The target was a DUF7336 domain-containing protein from Pseudomonadota.

Target sequence: MNVYILQHTYGDDETESYKFLGVFESKIEAEKAIEFLKNLPGFRDYPDGFSIGKYTLNEIHWREGFGWDA

Starting antibody Fv: VH: EVQLVQSGAEVKKPGASVKVSCKASGYDFTIHWLHWVRQAPGQGLEWIGYITPAIGRTTYRRKFQGRVTMTADTSTSTVYMELSSLRSEDTAVYYCARRLGYYGYFGYWGQGTLVTVSS VL: DVQVTQSPSSLSASVGDRVTITCRSSQSLNDFGLFYRLSWYLHKPGKAPQLLIYEDDDRASGVPDRFSGSGSGTDFTLTISSLQPEDFATYYCQQYVLMRYTFGQGTKVEIK

Modelled complex:
């Protein structure tokens, strides 16, 4: 099962701002959230800062650090 | 329909500058950022950077910092990319590109502009 | 910056062959502990690049189902199940991190 994480980023390489905005069950639900958020302060001046990423539910993301055999 | 139309081919000498244009239509020019990507002969695609047309903010790949300048003219819906201190390795096809929706990939591309740098 | 390494750099194949192209990312996780996702493009001389696969395994509109993508962590694969004459081109993977974009070196698929 896939989930969709919505983020917003603005700024330059040295002063980027990041917001984690939510987790959604579909692309459509994430896009509806954008339609709601895009006119709010902090978002309306950077509308292309929204980004949707697809992720697998129950996937362990940690793969490095204390010794991973693969 | 989204269209990105670029200026014509350029021939330049080493040390000169080139300015390539990308005219956008079919969407609100101030909403979506425009990116530039190039391909040198026999080489792969290389992302250069982007401009936020509404406010003129830019982000450049470190390799190009100091040599590239991007500007936008909202009255004509046109972005310009200027590359200075040209070298022979800057010979490439230069594309402007825009994201498809809100995903980290380019769904719309200009037709490409060949820039040839030769002595 | 995230680096993406593509292999092979070129291959020769016949119509009907199964072709597999791989990309490996230098990082599996972004600054927030989530996996990076990857897209694939087809590029022919004289034409703009064409998006084939996005978000690892989603086909772009109009892309035939012989193209499929998969990926896990740092390793990503584009598969063409039965190569067609129009598929002879150069293929690029591309990764996205915080409004920065990185392309692989490309894989040229040539007629054998």
């Amino acid at each position: 099962m896939n989930v969709y994480i919505l983020q917003h980023t603005y700024g330059d390489d040295e002063t980027e701002s990041y917001k984690f905005l939510g987790v959604f069950e579909s692309k459509i639900e994430a896009e509806k959230a954008i339609e709601f958020l895009k006119n709010l302060p902090g978002f309306r001046d950077y509308p292309d800062g929204f980004s949707i990423g697809k992720y697998t539910l129950n996937e362990i993301h940690w793969r490095e650090g204390f010794g991973w055999d693969a | 329909e989204v269209q990105l139309v670029q200026s014509g081919a350029e021939v330049k000498k080493p040390g000169a500058s080139v300015k390539v244009s990308c005219k956008a239509s079919g969407y609100d020019f101030t909403i979506h950022w425009l990116h530039w990507v190039r391909q040198a002969p026999g080489q792969g695609l290389e992302w250069i950077g982007y401009i936020t047309p509404a406010i003129g903010r830019t982000t450049y790949r470190r390799k190009f910092q100091g040599r590239v300048t991007m500007t936008a003219d909202t009255s004509t819906s046109t972005v310009y990319m200027e590359l200075s201190s040209l070298r022979s390795e800057d010979t490439a096809v230069y594309y402007c590109a825009r994201r498809l929706g809100y995903y980290g990939y380019f769904g719309y591309w200009g037709q490409g502009t060949l820039v040839t740098v030769s002595s | 910056d995230v680096q993406v390494t593509q292999s092979p750099s070129s291959l020769s194949a016949s119509v009907g062959d199964r072709v597999t192209i791989t990309c490996r990312s230098s990082q599996s996780l972004n600054d927030f502990g989530l996996f990076y996702r990857l897209s694939w493009y087809l590029h022919k001389p004289g034409k703009a690049p064409q998006l084939l696969i996005y978000e690892d395994d989603d086909r772009a509109s109009g892309v035939p189902d012989r193209f499929s993508g998969s990926g896990s962590g740092t390793d990503f694969t584009l598969t063409i199940s039965s190569l067609q004459p129009e598929d002879f081109a150069t293929y690029y993977c591309q990764q996205y991190v915080l409004m920065r974009y990185t392309f692989g070196q490309g894989t040229k698929v040539e007629i054998k």

All structures and binding outcomes here were predicted from computed complexes of target and binder, not measured.

Trial 1 made H:Y102L in CDR-H3, and the complex was predicted to be less stable. (H: and L: mark the binder's sequentially numbered heavy and light chains; target residues have no prefix.) The tyrosine had rested against I34, F50 and I52, with a backbone-to-backbone hydrogen bond to I52. Leucine could not be placed reliably, so the missing ring was only a possible explanation. The starting design stayed.

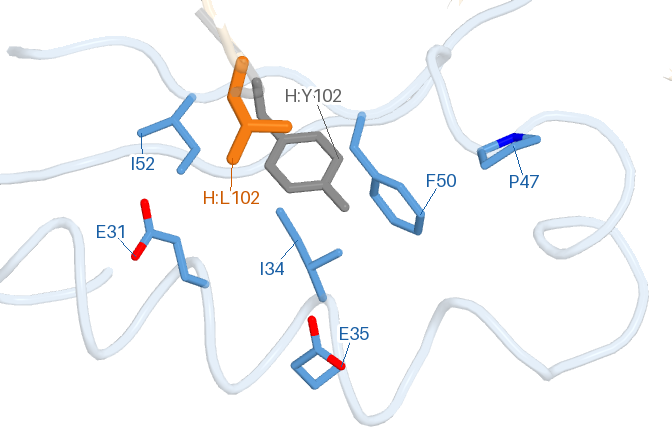
H:Y102L near target I34, F50 and I52, with the old side chain gray, the new one orange and target residues blue. Here and below, any dashes link polar atoms that lie close in one sampled model; only those that persist from model to model count as bonds in the text.

Trial 2 modified CDR-H2 through H:T52N + H:A54K, and predicted affinity rose. Neither original residue had touched the target consistently. The asparagine hydrogen-bonded to the D45 backbone, while the lysine bonded to the R44 backbone and lay along R44 and P47. H:I55 also gained contact with D45. The longer side chains probably brought this patch within reach, and both were carried forward.

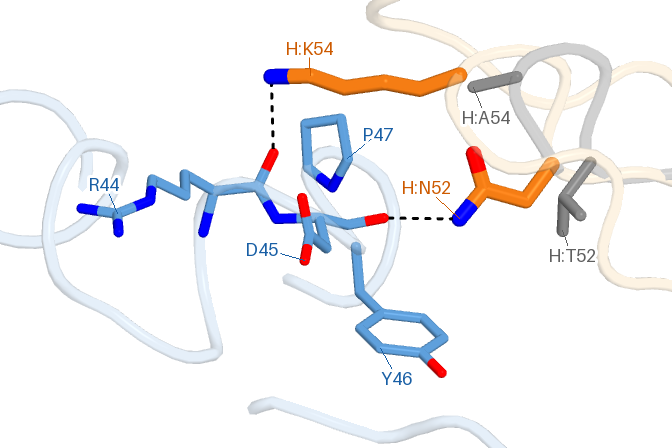
H:T52N + H:A54K beside target R44, D45, Y46 and P47.

With L:F32W + L:F35L in trial 3, the best design so far was roughly matched in predicted binding. In CDR-L1, tryptophan met Y18 as phenylalanine had, while leucine kept the contacts with Y55 and H61 and added a backbone hydrogen bond to Y55. These hydrophobic replacements seemed tolerated together, but were not kept.

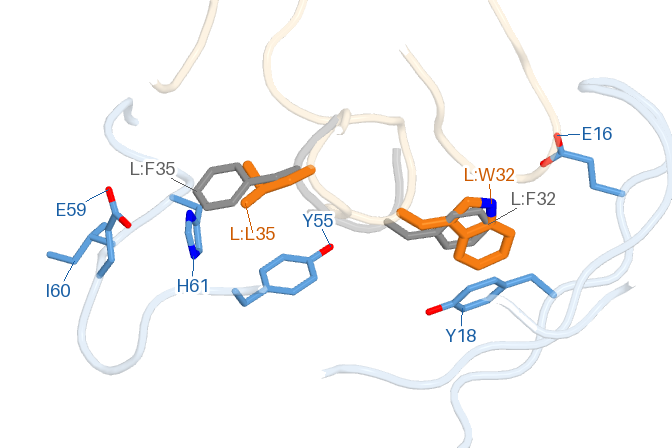
L:F32W + L:F35L near target Y18, Y55 and H61.

Once the binder acquired H:K54R + L:L98R in trial 4, the modelled complex was about as stable as before. H:R54 preserved the bond to the R44 backbone and the P47 contact, while leaning on D45 instead of R44. In CDR-L3, L:R98 left T9 but added a hydrogen bond to Y18. Elsewhere, L:R37 gained a salt bridge with E59, and H:T59 lost its bond to the G11 backbone. Gains and losses may have cancelled, and neither mutation was retained.

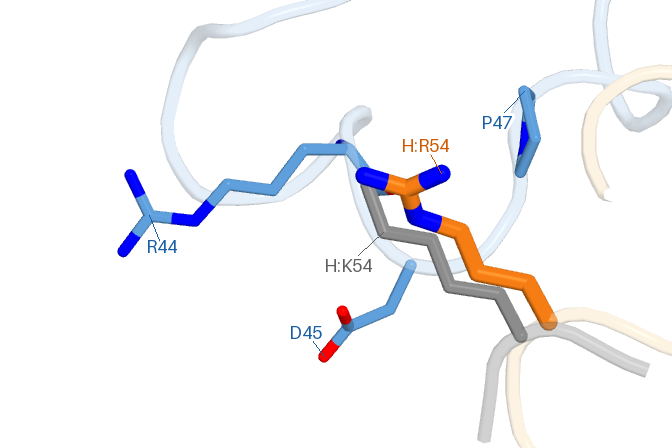
H:K54R beside target R44, D45 and P47.

Trial 5 altered CDR-H1 through H:I31V, and computed affinity held steady. The shorter valine lost contact with P47 but kept the main-chain hydrogen bond with D48, and L:L98 slipped off T9. The isoleucine's contact with P47 therefore seemed to contribute little. H:I31 remained.

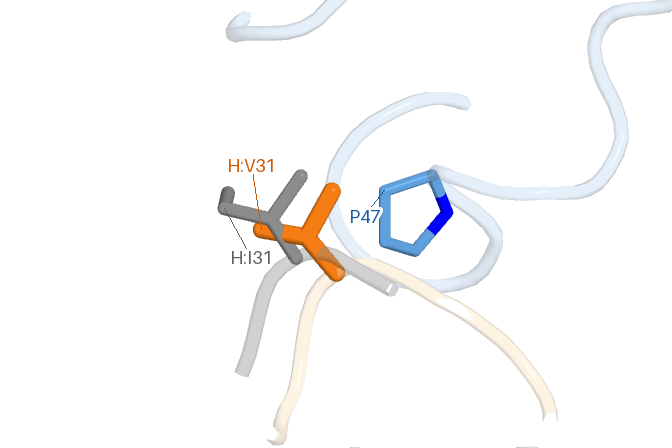
H:I31V near target P47.

When H:K54A went ahead in trial 6, the best design so far remained the better predicted binder. Alanine gave up the hydrogen bond to the R44 backbone and the packing against R44 and P47, and L:F32 lost Y18. Because H:N52 was still present, this reversion isolated a contribution from the lysine, which was kept.

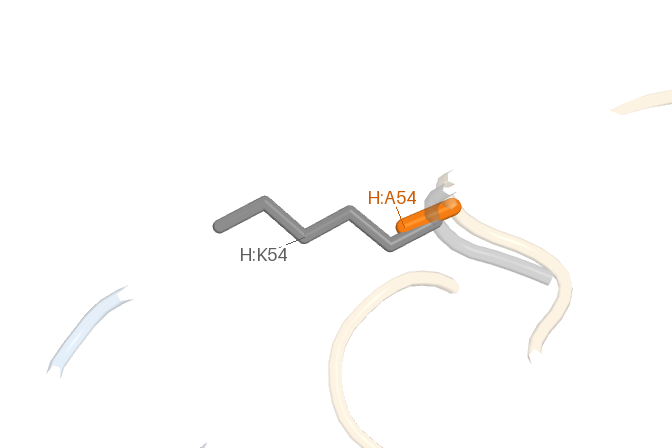
H:K54A, with the old binder laid onto the new pose and no target residue close enough to draw.

Given H:Y102F in trial 7, the complex was expected to be about as stable as before. Phenylalanine retained I34, F50 and the backbone bond with I52, though it pressed against D48 instead of I52. L:L34 picked up I5 and Y55 as L:F35 released Y55. The ring apparently mattered more than the hydroxyl, and tyrosine stayed.

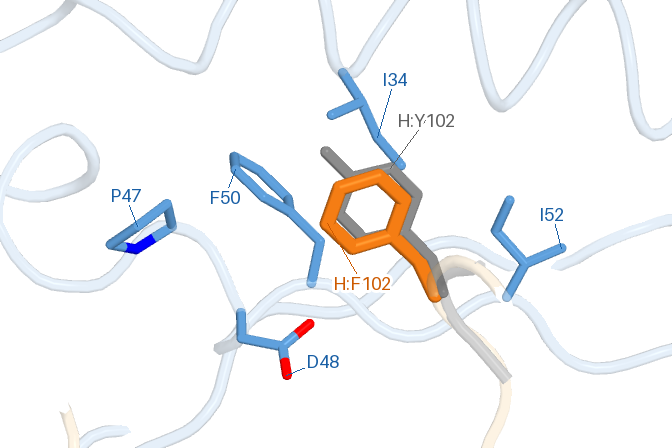
H:Y102F among target I34, D48, F50 and I52.

Trial 8 changed the same position through H:Y102K, and predicted affinity fell sharply. Lysine still touched I34 and I52 and kept the backbone bond, but lost F50. H:H32 also lost its hydrogen bond and packing with D48, while L:E55 gained a backbone bond to K54. A flexible, charged chain was probably a poor substitute for an aromatic ring on this hydrophobic patch. The mutation was dropped.

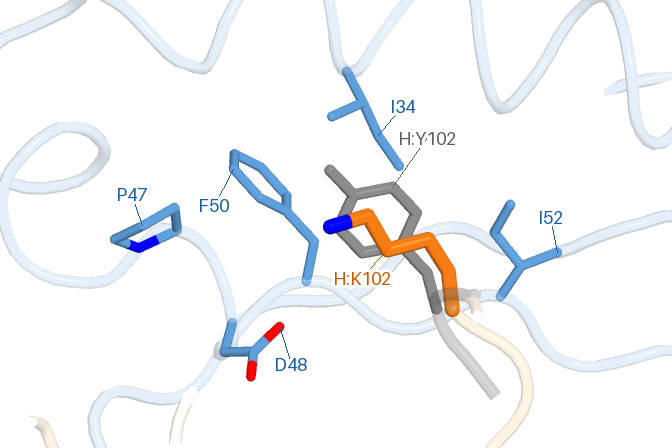
H:Y102K among target I34, D48, F50 and I52.

With H:I31M + H:K54A in trial 9, the best design so far was again predicted to bind better. Methionine kept P47 but lost the main-chain bond with D48, and alanine shed the lysine's contacts. Packing also disappeared between H:H32 and D48, H:W33 and Y46, and H:I55 and D45. Since H:K54A had already hurt alone, methionine's effect was unclear. Neither was kept.

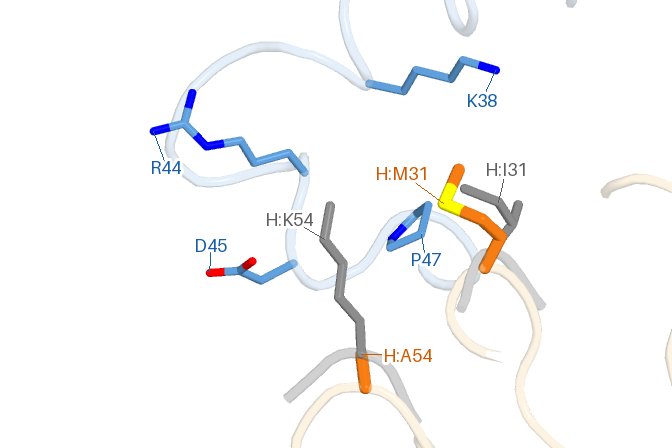
H:I31M + H:K54A near target R44, D45 and P47.

After the binder acquired L:R37V in trial 10, the modelled complex was about equally stable. This CDR-L1 arginine had bonded to the K54 backbone and rested on Y55, whereas valine only grazed G53. L:E55 exchanged its bond to the K54 backbone for a salt bridge with K27. The contacts did not fully explain why the losses cost so little. Arginine was retained.

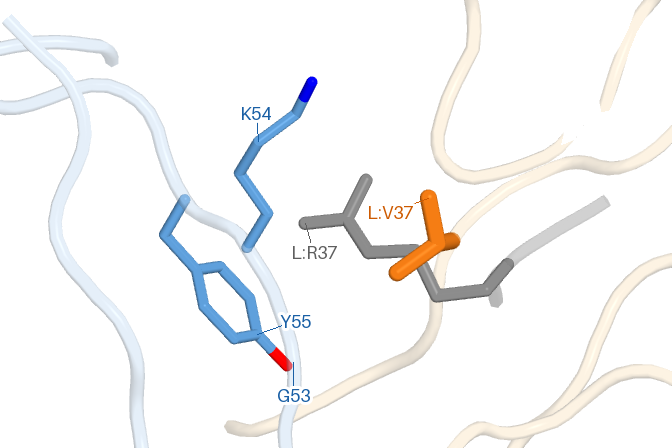
L:R37V beside target G53, K54 and Y55.

Trial 11 modified the binder through H:K54Q, and computed affinity fell. Glutamine merely brushed R44, D45 and P47, without the bond to the R44 backbone. L:L34 gained Y55 and L:L98 lost T9. Alongside the alanine and arginine results, this suggested a need for both length and positive charge, so lysine stayed.

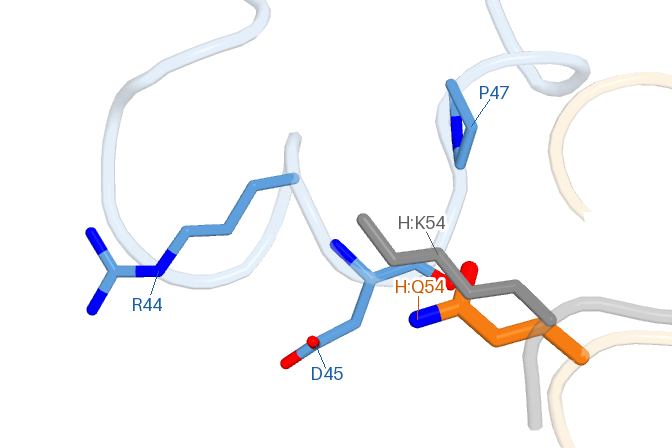
H:K54Q beside target R44, D45 and P47.

When H:Y103M + L:F35N went ahead in trial 12, the best design so far remained the stronger predicted binder. In CDR-H3, methionine preserved the tyrosine's contacts with K27 and I52. Asparagine made a backbone hydrogen bond to Y55 but no longer nestled against Y55 and H61, as phenylalanine and leucine had. That lost hydrophobic contact was a plausible cause, although neither mutation was tested alone. Both were discarded.

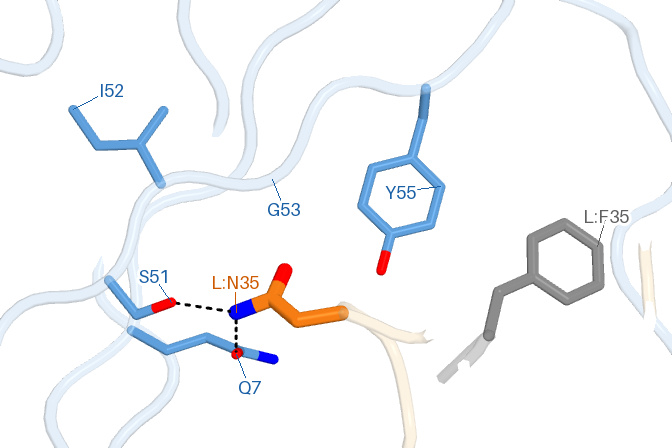
L:F35N near target I52, G53 and Y55, with the old binder laid onto the new pose.

Given H:W33Y in trial 13, the complex was predicted to be more stable. This CDR-H1 tyrosine kept the tryptophan's contacts with Y46, D48 and G49 and its backbone bond to D48, and added a hydrogen bond to the G49 backbone. Elsewhere, H:Y60 gained a backbone bond to D13, while H:T59 lost G11 and L:L98 lost T9. A smaller ring bearing a hydroxyl probably suited this target loop better. The mutation was carried forward.

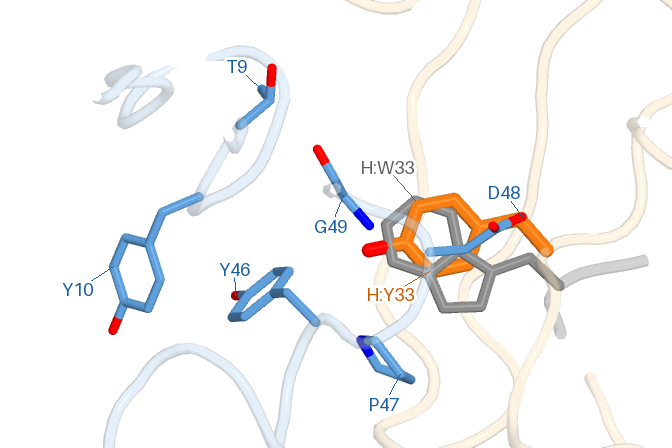
H:W33Y against target Y46, D48 and G49.

Trial 14 altered CDR-H2 through H:I55Y, and predicted affinity fell. Isoleucine had touched D45 and Y46; tyrosine kept D45 and hydrogen-bonded to it, but left Y46. Neighbouring H:K54 gained a salt bridge with D45 and lost P47. The new polar contacts apparently did not repay the lost packing, and isoleucine stayed.

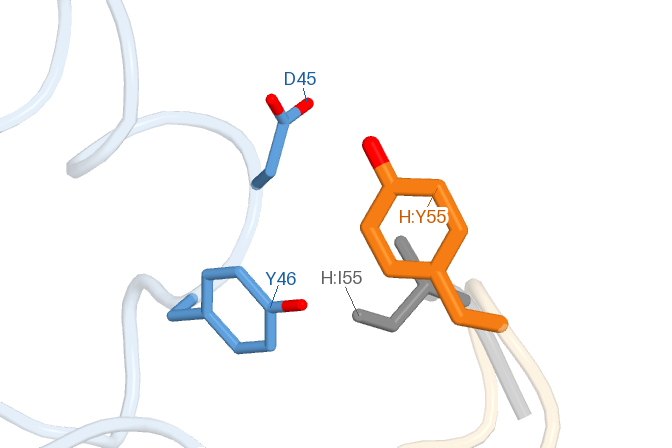
H:I55Y beside target D45 and Y46.

With H:R57Y + L:L98Y in trial 15, the best design so far was approximately matched in modelled binding. In CDR-H2, H:Y57 replaced a salt bridge to D12 with packing against D12 and Y46. L:Y98 met Y18 as leucine had, and L:F32 gained K19. The added surface may have offset the lost charge pair. Neither mutation was adopted.

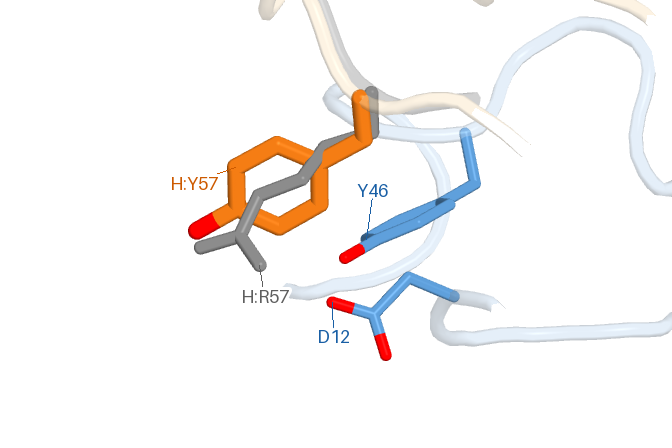
H:R57Y near target D12 and Y46.

The best design overall carried H:W33Y + H:T52N + H:A54K. It was predicted to bind far better than the start, with a confidently modelled interface.

Final sequence: VH: EVQLVQSGAEVKKPGASVKVSCKASGYDFTIHYLHWVRQAPGQGLEWIGYINPKIGRTTYRRKFQGRVTMTADTSTSTVYMELSSLRSEDTAVYYCARRLGYYGYFGYWGQGTLVTVSS VL: DVQVTQSPSSLSASVGDRVTITCRSSQSLNDFGLFYRLSWYLHKPGKAPQLLIYEDDDRASGVPDRFSGSGSGTDFTLTISSLQPEDFATYYCQQYVLMRYTFGQGTKVEIK

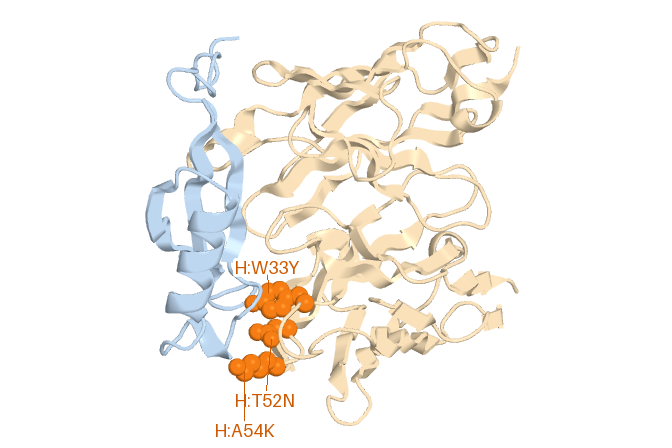
The final complex, with the target pale blue, the binder pale orange and the side chains of H:W33Y + H:T52N + H:A54K as orange spheres.

The predictions favored a heavy chain fitted closely to the target from R44 to I52. That meant an aromatic ring at H:102 against I34 and F50, tyrosine at H:33 beside G49, a long positive side chain at H:54 reaching the R44 backbone and P47, and isoleucine at H:55 against Y46. H:N52 bonded to the D45 backbone, though its own benefit was never isolated. Salt bridges joined H:R99 to D48, L:E55 to K27, L:D57 and L:D58 to K54, and L:R100 to D13 and E16, but these binder positions went untested.

The models tolerated H:I31V, L:R37V and, within paired mutations, changes at H:57, L:32 and L:98, all without gain. They disfavored leucine and especially lysine at H:102, alanine or glutamine at H:54, and tyrosine at H:55. More tentatively, they favored keeping H:Y103 and a hydrophobic side chain at L:35, and preserving existing packing when adding a hydrogen bond.